# Editing a nanobody against a Geobacillus DUF5082 protein

The target is a DUF5082 domain-containing protein from Geobacillus.

Target sequence: MSEEHEIGEGIQVSSTLESIEKEIKRRAYETAISILRSYQGQVHEAMGEFRDGIRSFHRANDEYIPHWQGEAREAYEWIYADLKQLETRIGTTADELVDEISREIARLRRKIEEL

Starting nanobody, numbered sequentially along the chain: QVQLQESGGGLVQAGGSLRLSCAASAATFGFAFWGWYRQAPGKERAAAAAADADGNTLAADSVKGRFTISRDNAKNTVYLQMNSLKPEDTAVYYCAALIVLNPDEYYWGQGTQVTVSS

Folding the sequences together gives this model.
């Protein structure tokens, strides 16, 4: 928050070309960072929901698996193994995406410091 | 790739008014800044007025009170209403934008000439 308080210098921030240009850039970088942080939160939430869904699927069948035999049990084990493999692959991709977003946030913060 | 197209420039007498428009080729919710620069003969291009994504505005002191900027994301257009024009306002006016996801570089229009005669 730009507070025009102690002196006229805060008030002067919009009175020069360089001051206006720097403020525009700072606002653009801060907005980009905010959006990127929100996106990281959405990725984390989506991954949590996906993992919860896999656990619910397994728990829903946990009471019945001891009673299954033959093809029904084999089909369940195939599906669950596929879901676990998918969870691993999606989790790796999500981690890579979050890491790339974190690097971009760090880059944007350095750009703000250089203003 | 974003393209910006200005319109509304022309010749006007001092004290008159003019309204510039700038249309964007893409959805504008990702524009962190969208506004107008101007370049007078023999001078460097300088910011005149701009609006951020929330509609907050910035303006050079030389145009405050006379120029009003408005941004309409639904129409992908930004407007500059110029009142009480002076010969010193004679310049090529450029529409300019910074995109949130690529904020390092401006996108520029081709420019529109505004000439204010005394």
């Amino acid at each position: 928050m730009s507070e025009e308080h102690e002196i006229g210098e805060g008030i002067q921030v919009s009175s020069t070309l360089e001051s206006i240009e720097k403020e525009i850039k700072r606002r653009a970088y801060e907005t980009a960072i905010s959006i990127l942080r929100s996106y990281q939160g959405q990725v984390h939430e989506a991954m949590g929901e996906f993992r919860d869904g896999i656990r619910s699927f397994h728990r829903a069948n946990d009471e019945y698996i001891p009673h299954w035999q033959g093809e029904a049990r084999e089909a369940y084990e195939w599906i669950y193994a596929d879901l676990k493999q998918l969870e691993t692959r999606i989790g790796t991709t999500a981690d890579e995406l979050v890491d790339e977003i974190s690097r971009e946030i760090a880059r944007l913060r350095r750009k703000i410091e250089e203003l | 790739q974003v393209q910006l197209q200005e319109s509304g420039g022309g010749l006007v007498q001092a004290g008159g008014s003019l309204r510039l428009s700038c249309a964007a080729s893409a959805a504008t919710f990702g524009f962190a800044f969208w506004g107008w620069y101007r370049q007078a003969p023999g001078k460097e291009r300088a910011a005149a007025a701009a609006a951020d994504a929330d509609g907050n505005t910035l303006a050079a002191d030389s145009v405050k009170g006379r120029f009003t900027i408005s941004r309409d994301n639904a129409k992908n257009t930004v407007y500059l209403q110029m009142n009480s024009l002076k010969p010193e306002d004679t310049a090529v006016y450029y529409c300019a934008a910074l995109i949130v996801l690529n904020p390092d570089e401006y996108y520029w229009g081709q420019g529109t000439q505004v000439t204010v005669s005394s």

Every structure and binding outcome here is a computer prediction, not a measurement.

Round 1. The first edit is P103->G in the binder's CDR3, where the proline lies against target Y29 and hydrogen-bonds through its backbone to target K25. Predicted binding is reduced. The model cannot place the variant with confidence. Glycine is far more flexible than proline, so it may loosen a loop that this pose needs held in place. The starting design remains the incumbent.

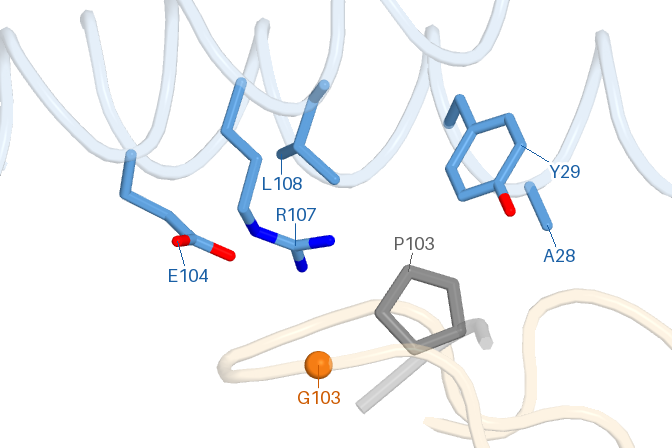
P103->G is overlaid on the earlier pose near target Y29 and R107, with the old side chain gray, the new one orange and target residues blue. Throughout, dashed lines are the polar contacts of just the one model drawn; some don't hold up in repeat predictions, and the text doesn't count them.

Round 2. The binder receives A32->W in CDR1, with L98->N and P103->I in CDR3. The alanine and leucine both rest against target A28, and the proline meets target K25 and Y29. The variant scores below the incumbent and is dropped. No reliable pose emerges. Bulky tryptophan or polar asparagine could fit poorly against the small, nonpolar A28, but the effects cannot be separated.

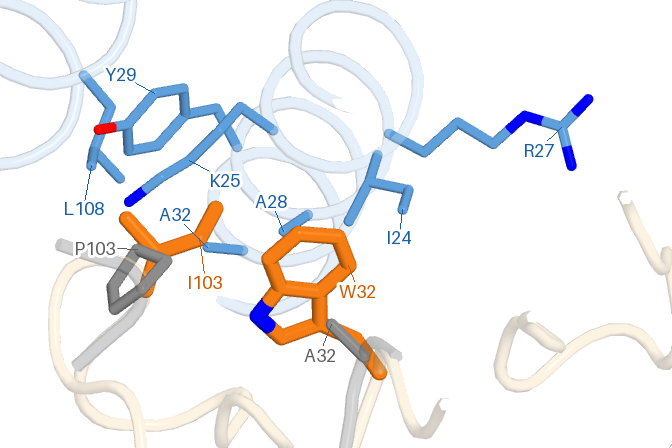
P103->I and A32->W are laid onto the earlier pose around target A28 and Y29.

Round 3. A32->N changes the CDR1 alanine that sits against target A28. Predicted binding is improved, and this variant becomes the incumbent. Asparagine keeps the contact and adds a hydrogen bond to the backbone of A28, although binder Y106 loses its bond to target E21. A compact polar side chain probably suits this spot because it can reach the backbone beside a small target side chain.

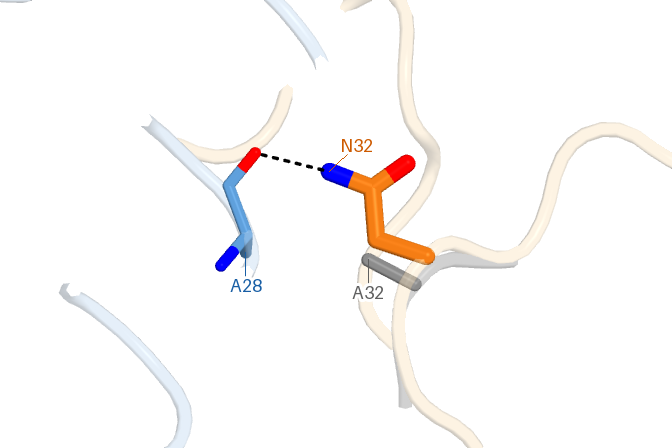
A32->N is shown beside target A28.

Round 4. L58->K in CDR2 is paired with E105->P in CDR3. The leucine lies across target E23, I24 and R27, while the glutamate only grazes target K25. Predicted binding is much weaker, so neither edit is kept. The binder's placement becomes uncertain. Lysine could bring an unwelcome positive charge near I24 and R27, and proline could distort CDR3.

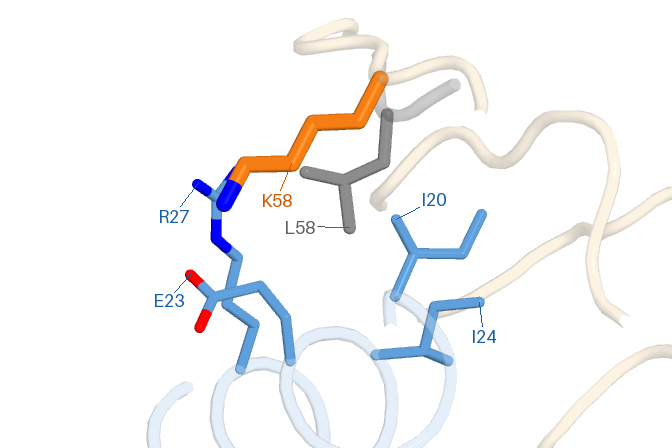
L58->K is overlaid on the earlier pose near target I20, E23, I24 and R27.

Round 5. L101->Y and N102->G alter neighboring CDR3 residues, neither of which has a steady contact with the target. Together they are predicted to stabilize the complex, and both are carried forward. The pose shifts, with Y101 now against target A32 and L36 and the G102 backbone hydrogen-bonding to target E104, R107 and K111. Binder V100 gains contact with target A28, Y29 and L108, while binder P103 lets go of target K25, A28 and Y29. The ring may cover a nonpolar patch while glycine lets the backbone approach the charged residues.

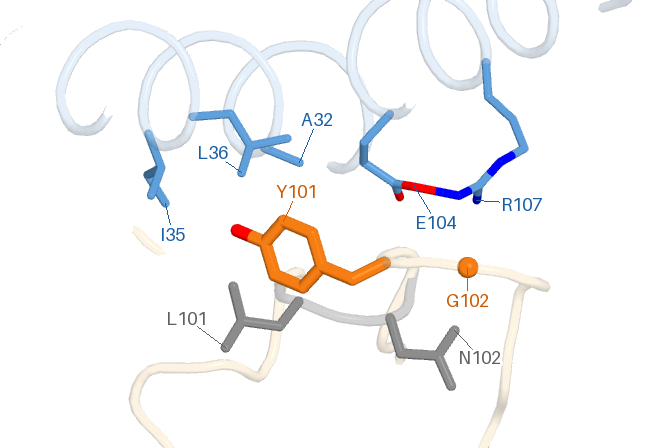
L101->Y and N102->G appear with target A32, I35, L36, E104 and R107.

Round 6. The edits are A50->Q and L58->F in CDR2 and L98->V in CDR3. A50 skims target I24, L58 rests on target E23 and I24, and L98 lightly brushes target I24, K25 and A28. This combination scores far below the incumbent and is discarded. In a shifted pose, Q50 hydrogen-bonds to target R27 and V98 sits closer against the residues the leucine brushed, but F58 merely grazes R27. Binder Y37, in the framework, loses its bond to target E21, and binder V100 leaves target L108 and K111. The new contacts apparently do not repay those losses.

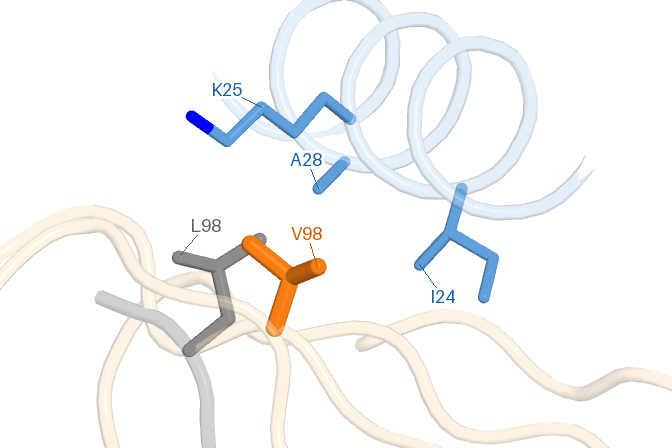
L98->V is shown with target I24, K25 and A28.

Round 7. F33->P in CDR1 comes with Y106->S in CDR3. The phenylalanine covers target I24, R27 and A28, and the tyrosine, its bond restored in the incumbent, reaches target E21. Predicted binding drops sharply, and the incumbent stays. The model finds no convincing arrangement. Both replacements are much smaller, so they plausibly leave gaps, and serine's hydroxyl may fall short of E21.

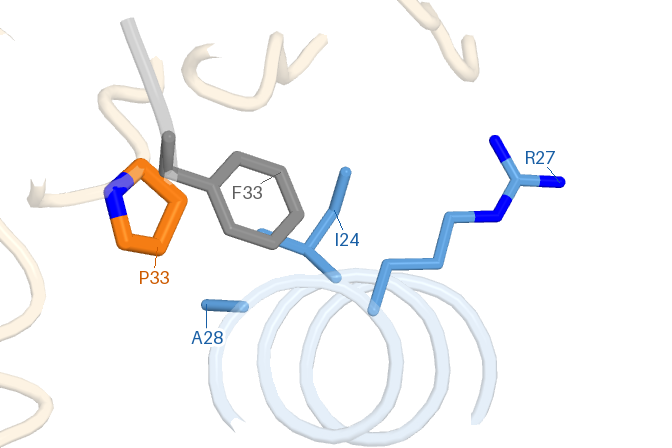
F33->P is drawn near target I24, R27 and A28.

Round 8. F33->I alone replaces the binder's ring over target I24, R27 and A28. The edit is predicted to destabilize the complex greatly and is set aside. Without a trustworthy pose, the cause is unclear. Isoleucine is still hydrophobic, but its branched shape may not fit with the surrounding loops as they stand.

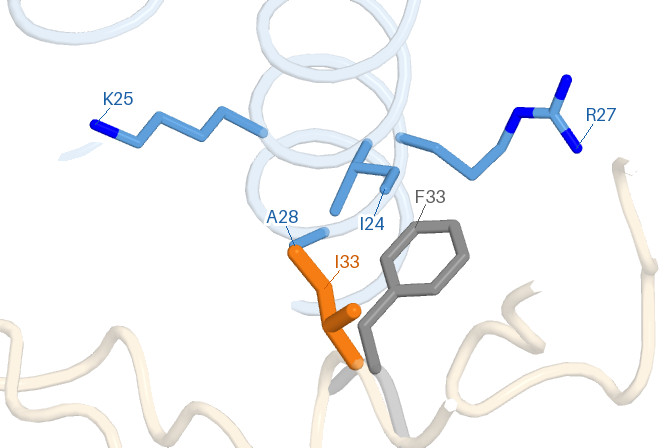
F33->I is laid onto the earlier pose beside target I24, K25, R27 and A28.

Round 9. Y106->L changes the CDR3 tyrosine that hydrogen-bonds to target E21. Predicted binding is greatly reduced, so tyrosine stays. Leucine touches target E21 and I24 but cannot form the bond, and the pose shifts. Binder L98 gains contact with target I24 and K25, yet binder Y37 loses its own bond to E21, and binder F33 and L58 slip off target A28 and E23, respectively. The acidic E21 seems to need hydrogen-bond donors that nonpolar contact cannot replace.

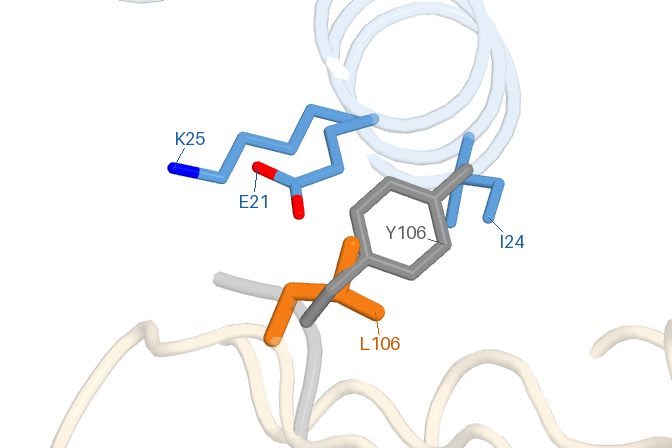
Y106->L is shown near target E21, I24 and K25, with the old binder laid onto the new pose.

Round 10. F33->L again alters the CDR1 residue facing target I24, R27 and A28. The variant scores well below the incumbent, which keeps its place. Its position on the target is unresolved. As with isoleucine, hydrophobicity alone appears insufficient to replace the ring in this sequence context.

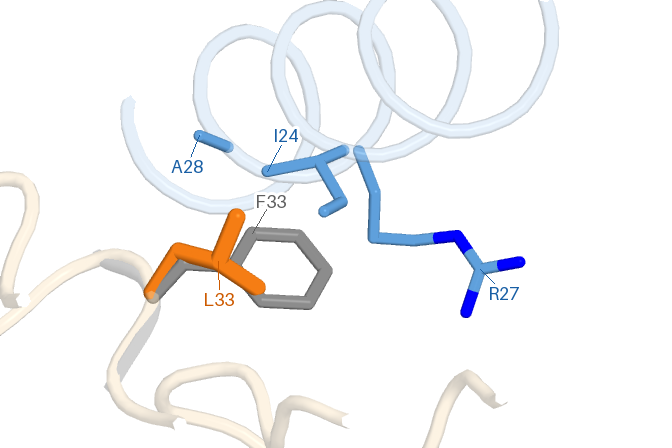
L in place of F, the edit F33->L, is overlaid on the earlier pose near target I24, R27 and A28.

Round 11. D54->N in CDR2 accompanies Y101->L in CDR3. The aspartate makes only glancing contact with target T31, whereas the tyrosine lies against target A32 and L36. Predicted binding is far weaker, and the pair is rejected. No dependable pose results. Losing the more engaged tyrosine is the likelier cause, though this round cannot establish that.

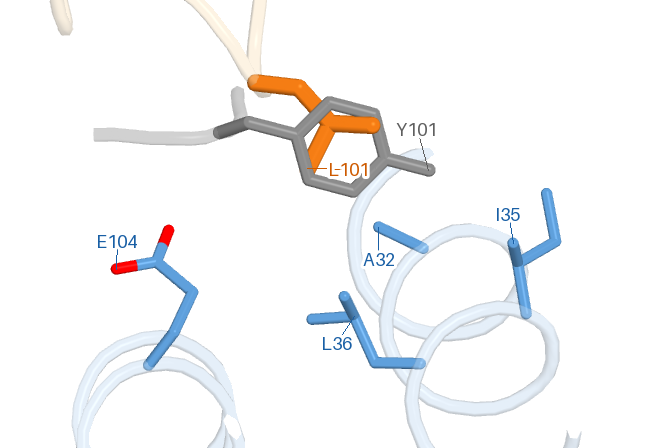
Y101->L appears with target A32, I35, L36 and E104.

Round 12. The binder takes F33->A, Y101->L and D104->P. F33 covers target I24, R27 and A28, and Y101 meets target A32 and L36. Binder D104, in CDR3, leans on and hydrogen-bonds to target Y29 and forms a salt bridge with target K111. The result scores far below the incumbent and is not kept. The model cannot settle on a pose, perhaps because aromatic surface and a charge pairing vanish together.

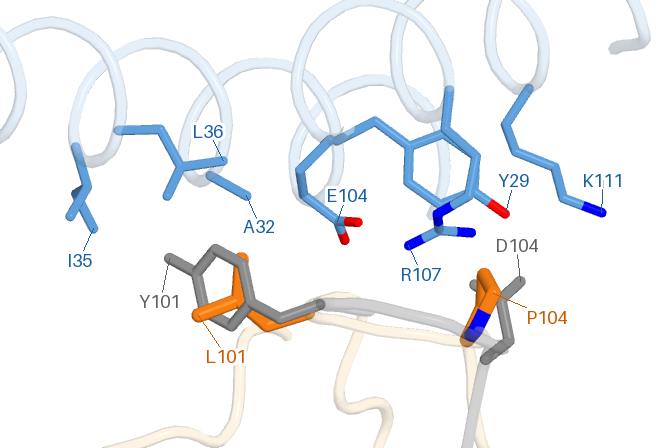
Y101->L and D104->P are drawn among target residues including Y29, A32, L36 and K111.

Round 13. F33->I is combined with N56->D in CDR2 and P103->G in CDR3. F33 lies over target I24, R27 and A28, while N56 just brushes R27 and P103 now only skims target R107 and K111. Predicted binding is stronger, and all these edits enter the incumbent. I33 keeps I24 and A28, binder L58 picks up R27, and D56 and G103 remain marginal. Binder V100, G102 and D104 lose their bonds to K111. The contacts do not readily explain the gain, though aspartate may complement the positive R27. F33->I and P103->G each lowered predicted binding alone in earlier designs, so their effects appear to depend on context.

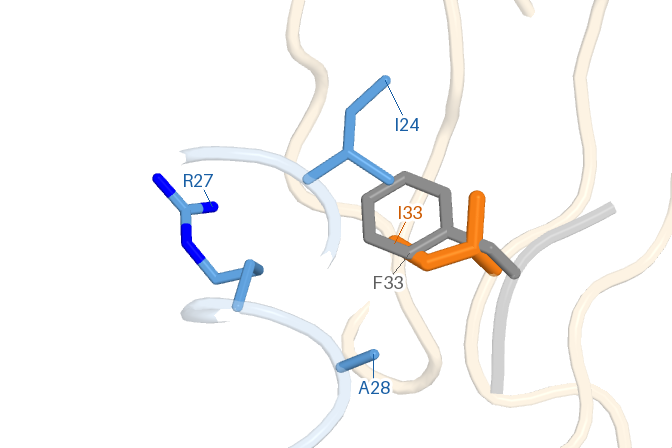
F33->I is shown with target I24, R27 and A28.

Round 14. Y101->L is now tested alone, changing the binder's ring against target A32 and L36. Predicted binding is reduced by a wide margin, so tyrosine is retained. Leucine reaches the same residues, but binder D52 loses contact with target T31 and binder Y106 loses its bond to target E21. The larger ring may help seat the whole binder. This also suggests that tyrosine contributed to the gain in round 5.

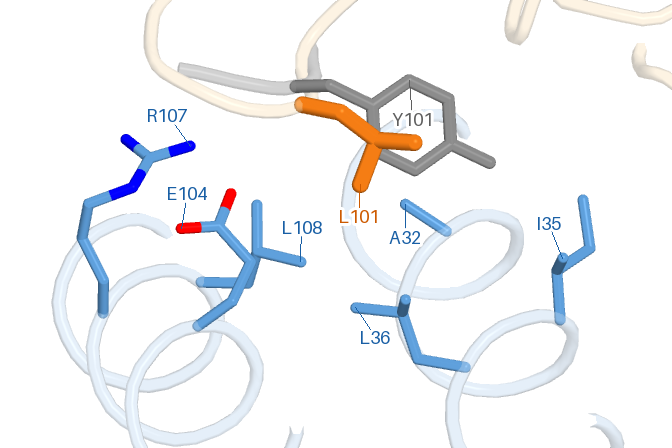
Y101->L is drawn among target A32, I35, L36, E104, R107 and L108.

Round 15. D54->N removes the charge from a CDR2 residue at the fringe of target T31. Predicted binding is essentially unchanged, and the incumbent stands. Asparagine makes the same faint contact, so the charge probably matters little here. That points to Y101->L as the main cause in round 11, although the background has since changed.

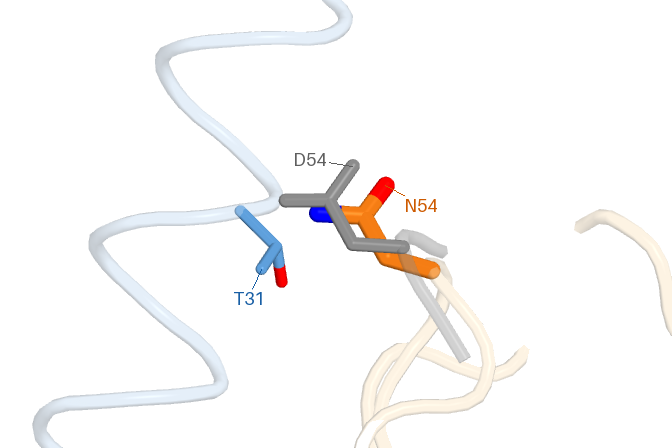
D54->N is shown next to target T31.

Round 16. A59->V in CDR2 joins Y106->K in CDR3. The alanine hardly reaches target I20, while the tyrosine hydrogen-bonds to target E21 and rests against target K25. The pair is predicted to destabilize the complex severely and is dropped. The pose is uncertain. Lysine could in principle pair with E21, but it lacks the ring and may be repelled by K25. An effect of the valine cannot be excluded.

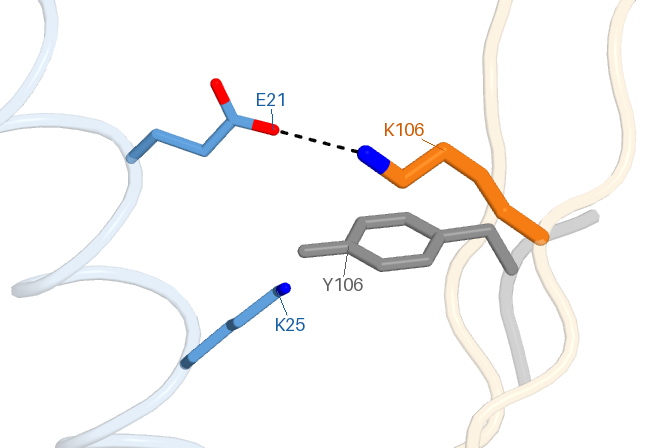
Y106->K appears beside target E21 and K25.

Round 17. The binder's edits are L58->Q and D104->Y. L58 spans target E23, I24 and R27, and D104 now forms a salt bridge with target K25 while touching and hydrogen-bonding to target Y29. Predicted binding falls steeply, leaving the incumbent in place. The model offers no credible placement. Glutamine is a more polar partner for I24 and tyrosine cannot form the salt bridge, so either edit could be responsible.

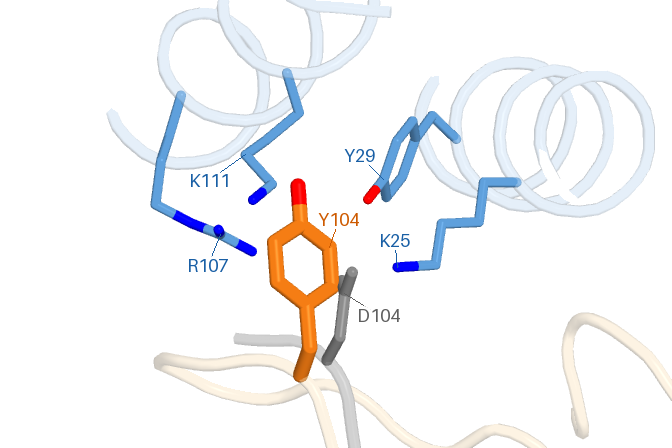
D104->Y is overlaid on the earlier pose near target K25, Y29, R107 and K111.

Round 18. A53->I and D56->R in CDR2 come with Y101->L in CDR3. A53 grazes target T31 and I35, D56 lightly touches target R27, and Y101 lies against target A32 and L36. The variant scores far below the incumbent and is discarded. I53 settles against T31 and binder A50 gains target I24, but L101 keeps only L36, and R56 presses its positive charge close to R27. Repulsion may add to the cost, though Y101->L alone already causes a large predicted loss.

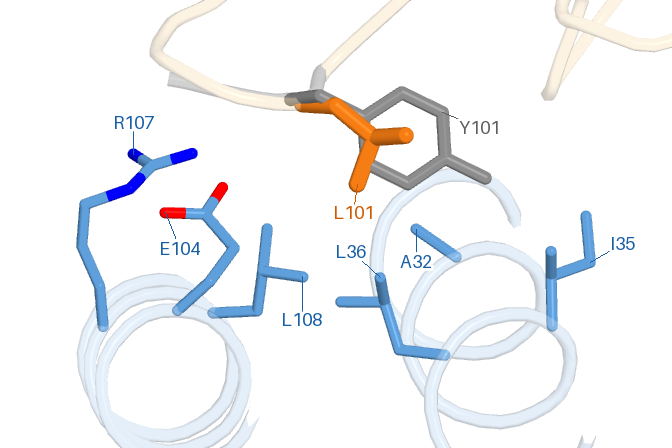
Y101->L is shown near target A32, I35, L36, E104, R107 and L108.

The best design overall is the incumbent from round 13, carrying A32->N, F33->I, N56->D, L101->Y, N102->G and P103->G. Its predicted binding is much stronger than that of the starting design, and the modelled interface is moderately confident.

Final sequence: QVQLQESGGGLVQAGGSLRLSCAASAATFGFNIWGWYRQAPGKERAAAAAADADGDTLAADSVKGRFTISRDNAKNTVYLQMNSLKPEDTAVYYCAALIVYGGDEYYWGQGTQVTVSS

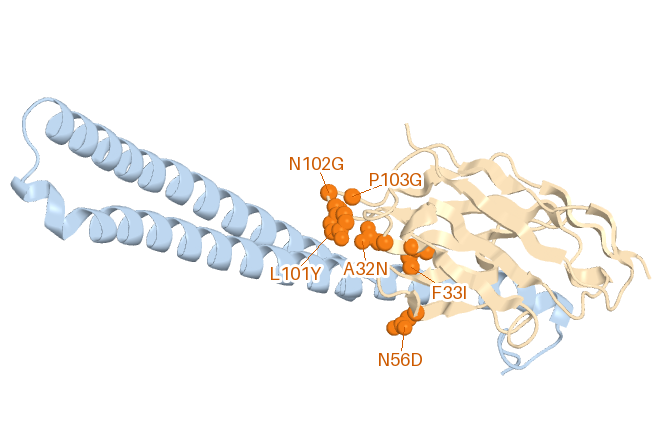
The final complex shows the target in pale blue and the binder in pale orange, with side chains that differ from the start as orange spheres.

The predictions favor a binder that covers the nonpolar parts of this helical surface and complements the charges around them. Binder I33 and L58 supply hydrophobic cover for target I24, and binder V100 meets target A28, Y29 and L108. Compact asparagine is favored over alanine at binder position 32, although its hydrogen bond is absent from the final model. The clearest preferences are for tyrosine over leucine at binder position 101, against target A32 and L36, and at position 106, which joins framework Y37 in hydrogen-bonding to target E21. Acidic binder D52 and D104 pair with target R27 and K25, respectively, and the backbone of binder G102 bonds to target E104.

The predictions argue against giving up Y101 or Y106, and against changing binder position 33 to isoleucine or leucine in isolation. They also disfavor positive charge near target R27 or K25 and replacement of binder L58 or D104, though that evidence comes only from combined edits.